# Reshaping a minibinder against a phage endolysin

Our target was an endolysin from an uncultured Caudovirales phage.

Target sequence: MKFSDNGIEHLKTLEGFRAKPYADSGGKMTVGYGHLIVPGDGVGGNGDIIDAVKATQLLSDDVKRTVDGVNAAVTSTINQNQFDALVLFAYNVGVTAFKNSTLLKLLNTGDLVGASEQFLRWDRVGGVSVPGLHNRRVAEQTLFLTPI

Starting minibinder: QKNSKVSKKKRKKIKLMLLKVLVANQEVQKEAKKNPKNKKILIRLRRLDKIIKRYLRKIDNGEFSELELKSLGIKVKFLMKEIEEFKEKIKENQ

All structures and outcomes here are predictions from a structural model, unverified by experiment.

## R44F+L67F

Predicted binding by R44F+L67F fell far behind that of the parent sequence. In the binder's second helix, Arg44 had formed a salt bridge with target Asp111 and a hydrogen bond to the Gly110 backbone, and phenylalanine can supply neither. In its third helix, Leu67 had rested against target Asn135 and Val138. The model could not place this design reliably.

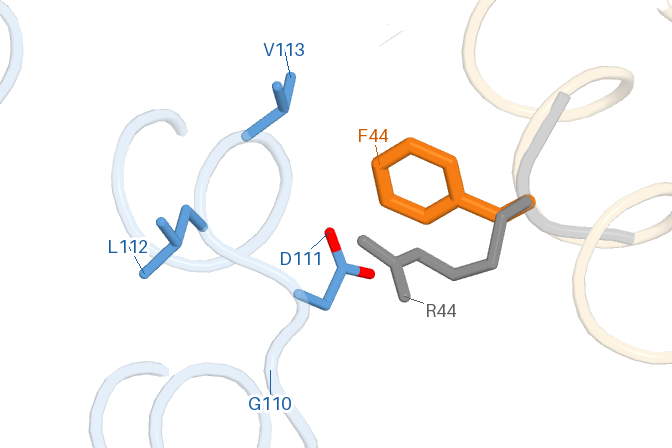
R44F overlaid on the parent pose, with the old side chain gray, the new one orange, and target residues including Gly110 and Asp111 blue. In every panel, a dashed line is a polar contact in that particular model; the text follows the consensus of the predictions, so the two can differ.

## R44F+R47E

With R44F+R47E in the sequence, expected affinity was much lower, and no dependable complex emerged. Both binder arginines had paired with target Asp111. Removing one positive charge and reversing the other plausibly turned attraction into repulsion.

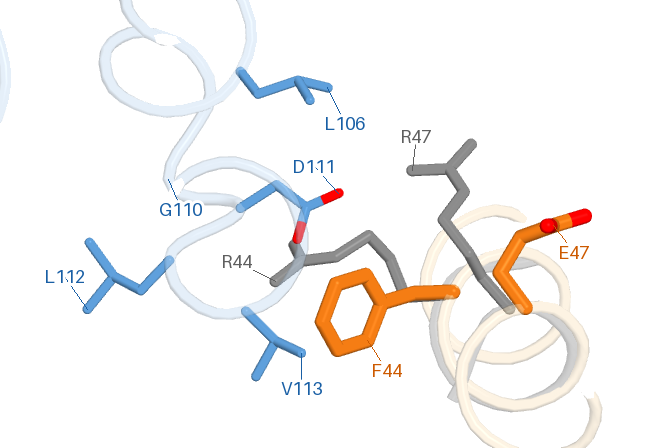
R44F+R47E overlaid on the parent pose near target Gly110 and Asp111.

## K75D+L79V

Next came K75D+L79V, predicted to be far looser, with its position on the target unresolved. In the binder's third helix, Lys75 had made a salt bridge to target Glu117, hydrogen-bonded to Gln141 and leaned on Leu145, while Leu79 touched target Val113. Aspartate would bring like charges together, and valine would shorten a hydrophobic contact.

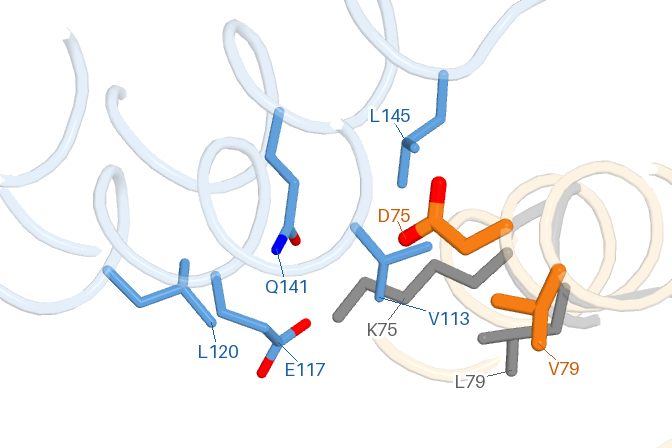
K75D+L79V overlaid on the parent pose near target Val113, Glu117 and Gln141.

## E68D+F78L

After E68D+F78L, the binder was predicted to bind much more loosely. Its Glu68 had hydrogen-bonded to target His134, and its Phe78 had covered target Leu112, Val113 and Leu145. Both replacements were smaller, so lost reach is a reasonable guess, though the modelled complex was too uncertain to tell.

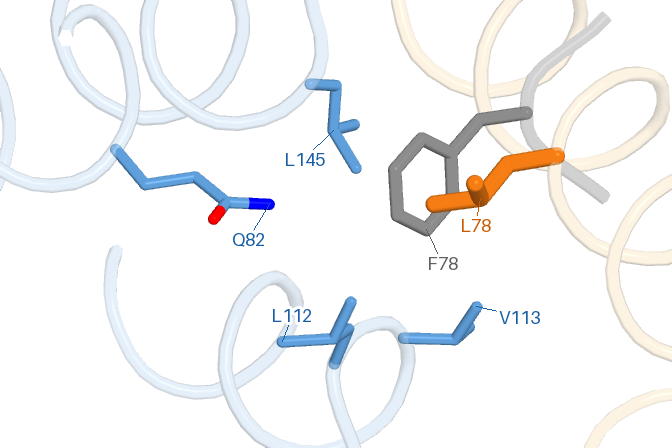
F78L beside target Leu112, Val113 and Leu145.

## L67F+E82A

The computed effect of L67F+E82A on binding was strongly negative, again without a trustworthy pose. Binder Glu82 had lain against target Val113, which alanine might not reach. This was also the second setback involving Phe67, whose ring may fit poorly beside target Asn135 and Val138.

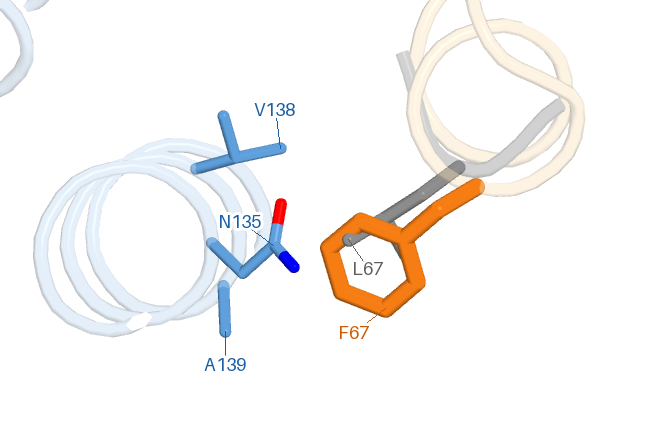
L67F beside target Asn135 and Val138.

## R44F+Y55R

Carrying R44F+Y55R, the binder was expected to attach far less firmly, and it found no settled orientation. Besides losing Arg44, its second helix gave up Tyr55, a hydrogen-bond partner of target Glu117. Arginine could in principle pair with that glutamate, but any benefit was hidden.

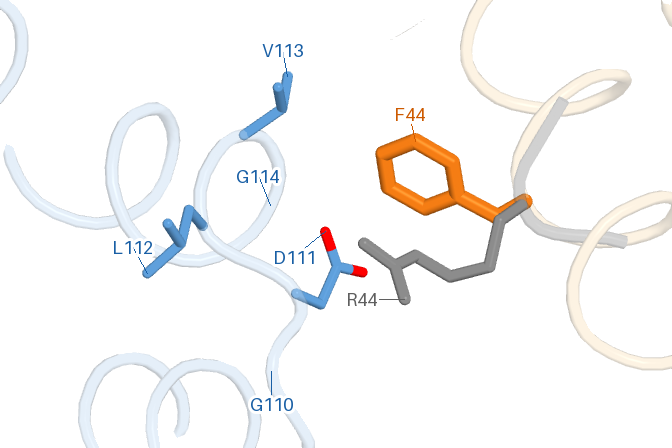
R44F overlaid on the parent pose near target Gly110 and Asp111.

## L48I+L67I

Modelled binding by L48I+L67I trailed the parent sequence badly, and the placement was unreliable. Binder Leu48 had met target Val113 from the second helix, and Leu67 had met target Asn135 and Val138. Isoleucine keeps the size but branches nearer the backbone, so shape may have mattered at either site.

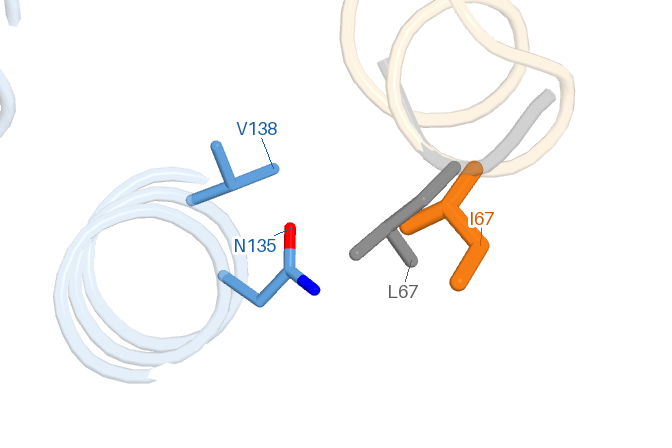
L67I overlaid on the parent pose near target Asn135 and Val138.

## Q29I+E82Q

Once Q29I+E82Q was in place, predicted affinity was higher, and this became the parent sequence. Binder position 29, in the first helix, had no lasting target contact before or after. Gln82 touched target Val113 as glutamate had, and a neutral group may suit that nonpolar neighbor better. Yet binder Lys75 lost its salt bridge to target Glu117, so the contacts did not fully explain the gain.

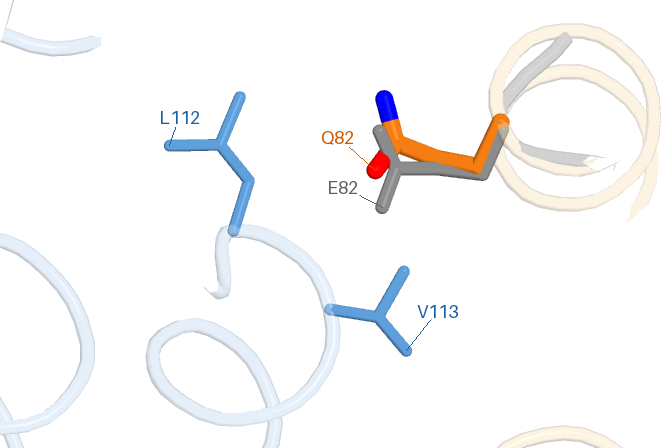
E82Q beside target Leu112 and Val113.

## F64L+S71A

Then came F64L+S71A, predicted to be tighter than its parent, and we carried it forward. Binder position 64, in a loop, made no consistent target contact either way. In the third helix, Ser71 had hydrogen-bonded to target Thr142, whereas alanine only grazed Val138 and Thr142. Binder Ile51 now rested on target Glu117, and Lys75 regained its salt bridge there while no longer packing against Gln141. A small resettling of the helices may have outweighed the lost hydrogen bond.

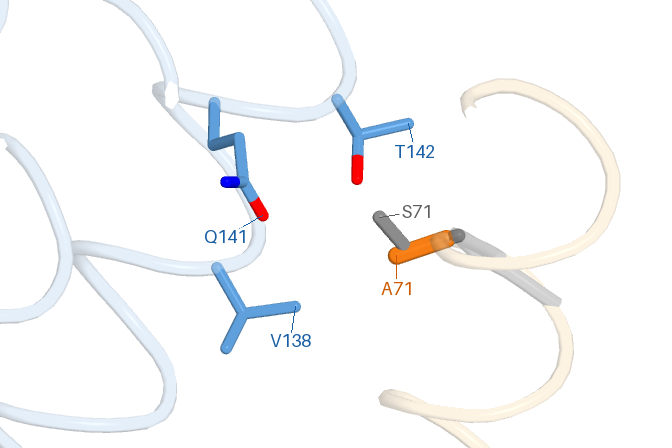
S71A beside target Val138, Gln141 and Thr142.

## L67E+E68D

After L67E+E68D, modelled binding was much looser. Binder Asp68 kept the hydrogen bond to target His134, but Glu67 scarcely reached target Asn135 and Val138. That pointed toward the loss of leucine's hydrophobic fit, although neither replacement was tested alone.

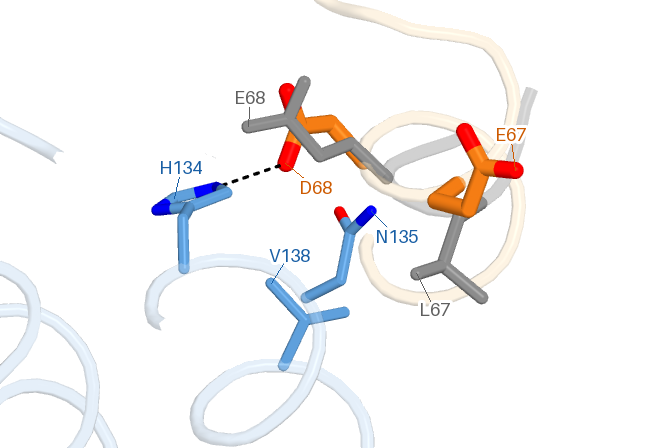
L67E+E68D beside target His134, Asn135 and Val138.

## K40L+R44H

The predicted effect of K40L+R44H on binding was negative. Binder position 40 had no persistent target contact with either residue. His44 still touched target Asp111 but lost the salt bridge and the hydrogen bond to Gly110, presumably because histidine is shorter and mostly uncharged.

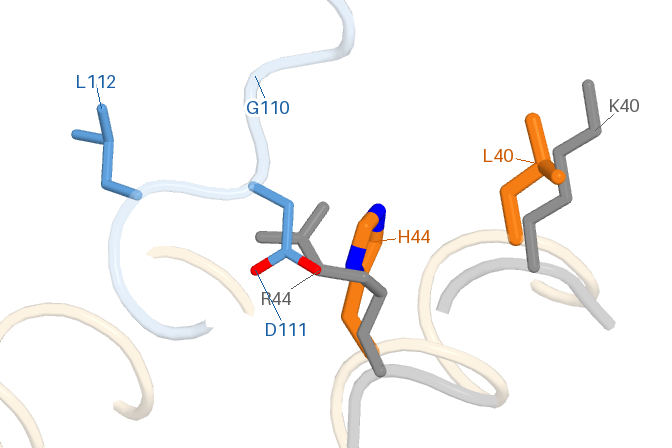
K40L+R44H near target Gly110 and Asp111.

## I51S+K75R

Carrying I51S+K75R, the binder was predicted to hold far less firmly, with no credible docking arrangement. Its Ile51 and Lys75 had both engaged target Glu117. Serine offers little packing surface, and arginine, though still positive, has a broader tip that may not fit where lysine did.

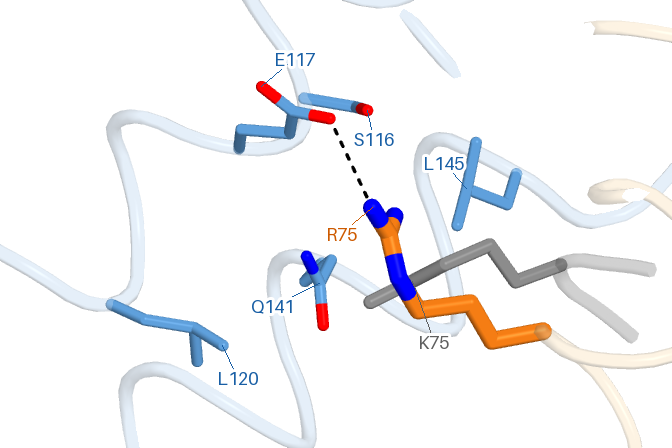
K75R beside target Glu117, Gln141 and Leu145.

## R54V+I74L

Computed binding by R54V+I74L lagged far behind the parent sequence. In the binder's second helix, Arg54 had formed a salt bridge with target Glu117, and valine made no stable contact. In the third, Leu74 touched target Leu145 as isoleucine had, while Leu67 slipped off target Val138. The missing charge pair seemed the likelier cause.

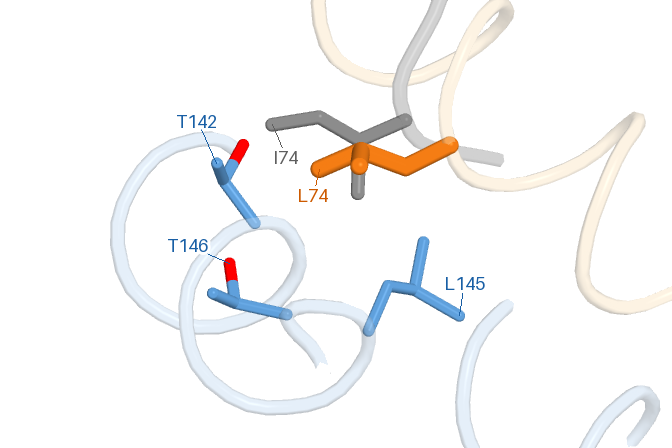
I74L beside target Thr142 and Leu145.

## L48I+L79I

With L48I+L79I, expected affinity rose, giving us a new parent sequence. Both binder isoleucines met target Val113, as the leucines had. Binder Arg47 gained packing against target Asp111, and Lys75 against Glu117, suggesting a snugger fit. L48I was therefore acceptable here, which cast suspicion on its earlier partner, L67I, although the background had also changed.

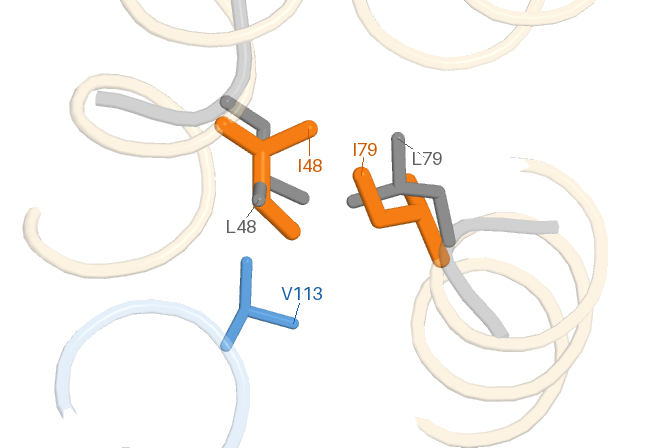
L48I+L79I beside target Val113.

## I48L+I51N

Next was I48L+I51N, far looser by prediction. The binder's restored Leu48 still touched target Val113, but Asn51 left Glu117 and only brushed Val113. The newly gained packing by binder Arg47 and Lys75 vanished, as did the hydrogen bond from Lys75 to target Gln141. Since earlier parents had tolerated Leu48, the polar residue at 51 was the stronger suspect.

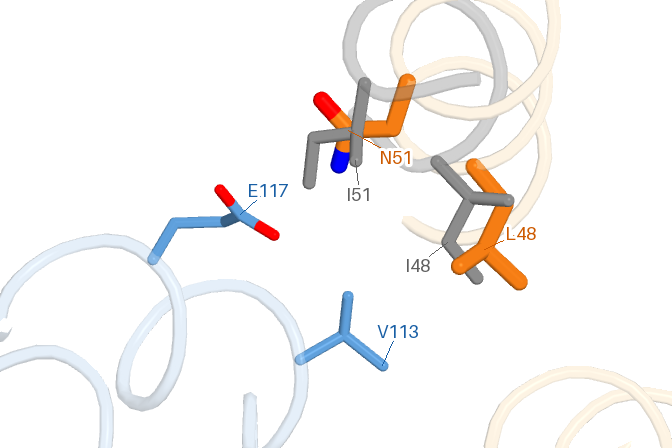
I48L+I51N beside target Val113 and Glu117.

## I74N+K75Y

After I74N+K75Y, the binder was expected to bind far more loosely, and the model gave no convincing complex. Its Ile74 and Lys75 had both lain against target Leu145. Asparagine is a poor partner for that greasy surface, and tyrosine cannot reproduce the salt bridge to target Glu117.

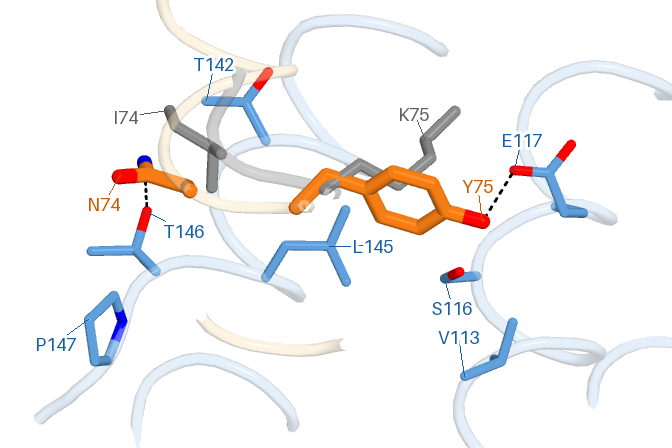
I74N+K75Y near target Glu117 and Leu145.

## R44S+E68Y

The modelled effect of R44S+E68Y on binding was sharply negative. Binder Ser44 lost the hydrogen bond to target Gly110 and hardly reached Asp111, while Tyr68 lost the one to target His134. Binder Tyr55 and Lys75 also stopped packing against target Glu117, and Leu67 against Asn135, as though releasing both ends had loosened the whole interface.

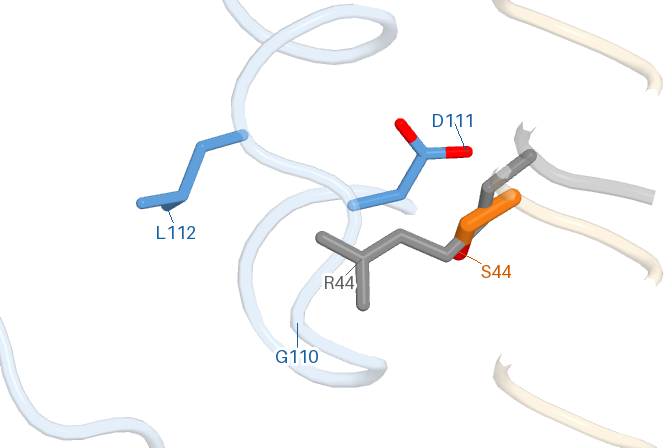
R44S beside target Gly110 and Asp111.

## What this target wants from a binder

The best design combined Q29I+E82Q, F64L+S71A and L48I+L79I. It was confidently placed and predicted to bind far better than the starting minibinder.

Final sequence: QKNSKVSKKKRKKIKLMLLKVLVANQEVIKEAKKNPKNKKILIRLRRIDKIIKRYLRKIDNGELSELELKALGIKVKFIMKQIEEFKEKIKENQ

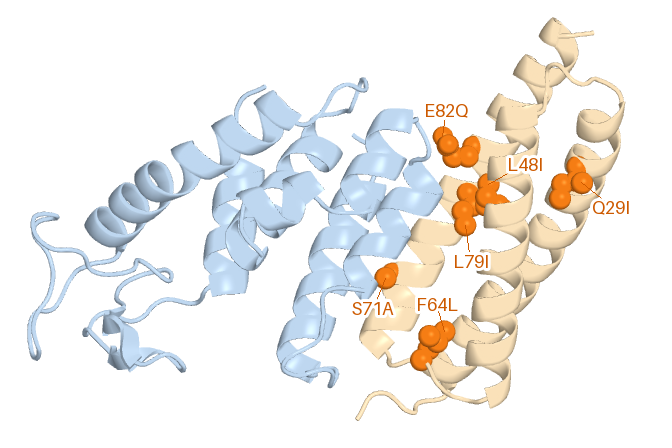
The final complex, with the target pale blue, the binder pale orange and the replaced side chains as orange spheres.

Because replacements came in pairs, the lessons for single positions remain inferences. The predictions favored long, positive side chains facing the target's acids: binder Arg44 and Arg47 at Asp111, with Arg44 also reaching the Gly110 backbone, and binder Arg54 and Lys75 at Glu117, supported by Ile51 and Tyr55. Lys75 also bonded to target Gln141, and no design that replaced it kept a reliable pose.

Over the target's Leu112, Val113 and Leu145, they favored a hydrophobic cover of binder Ile48, Ile74, Phe78 and Ile79, edged by neutral Gln82. Further along, they favored binder Leu67 against target Asn135 and Val138, and Glu68 reaching target His134. A small alanine sufficed at binder position 71.

The predictions argued against removing or reversing those positive charges, putting polar residues at binder positions 51 or 74, and altering Leu67. They favored modest changes of shape and polarity around an intact set of charged anchors.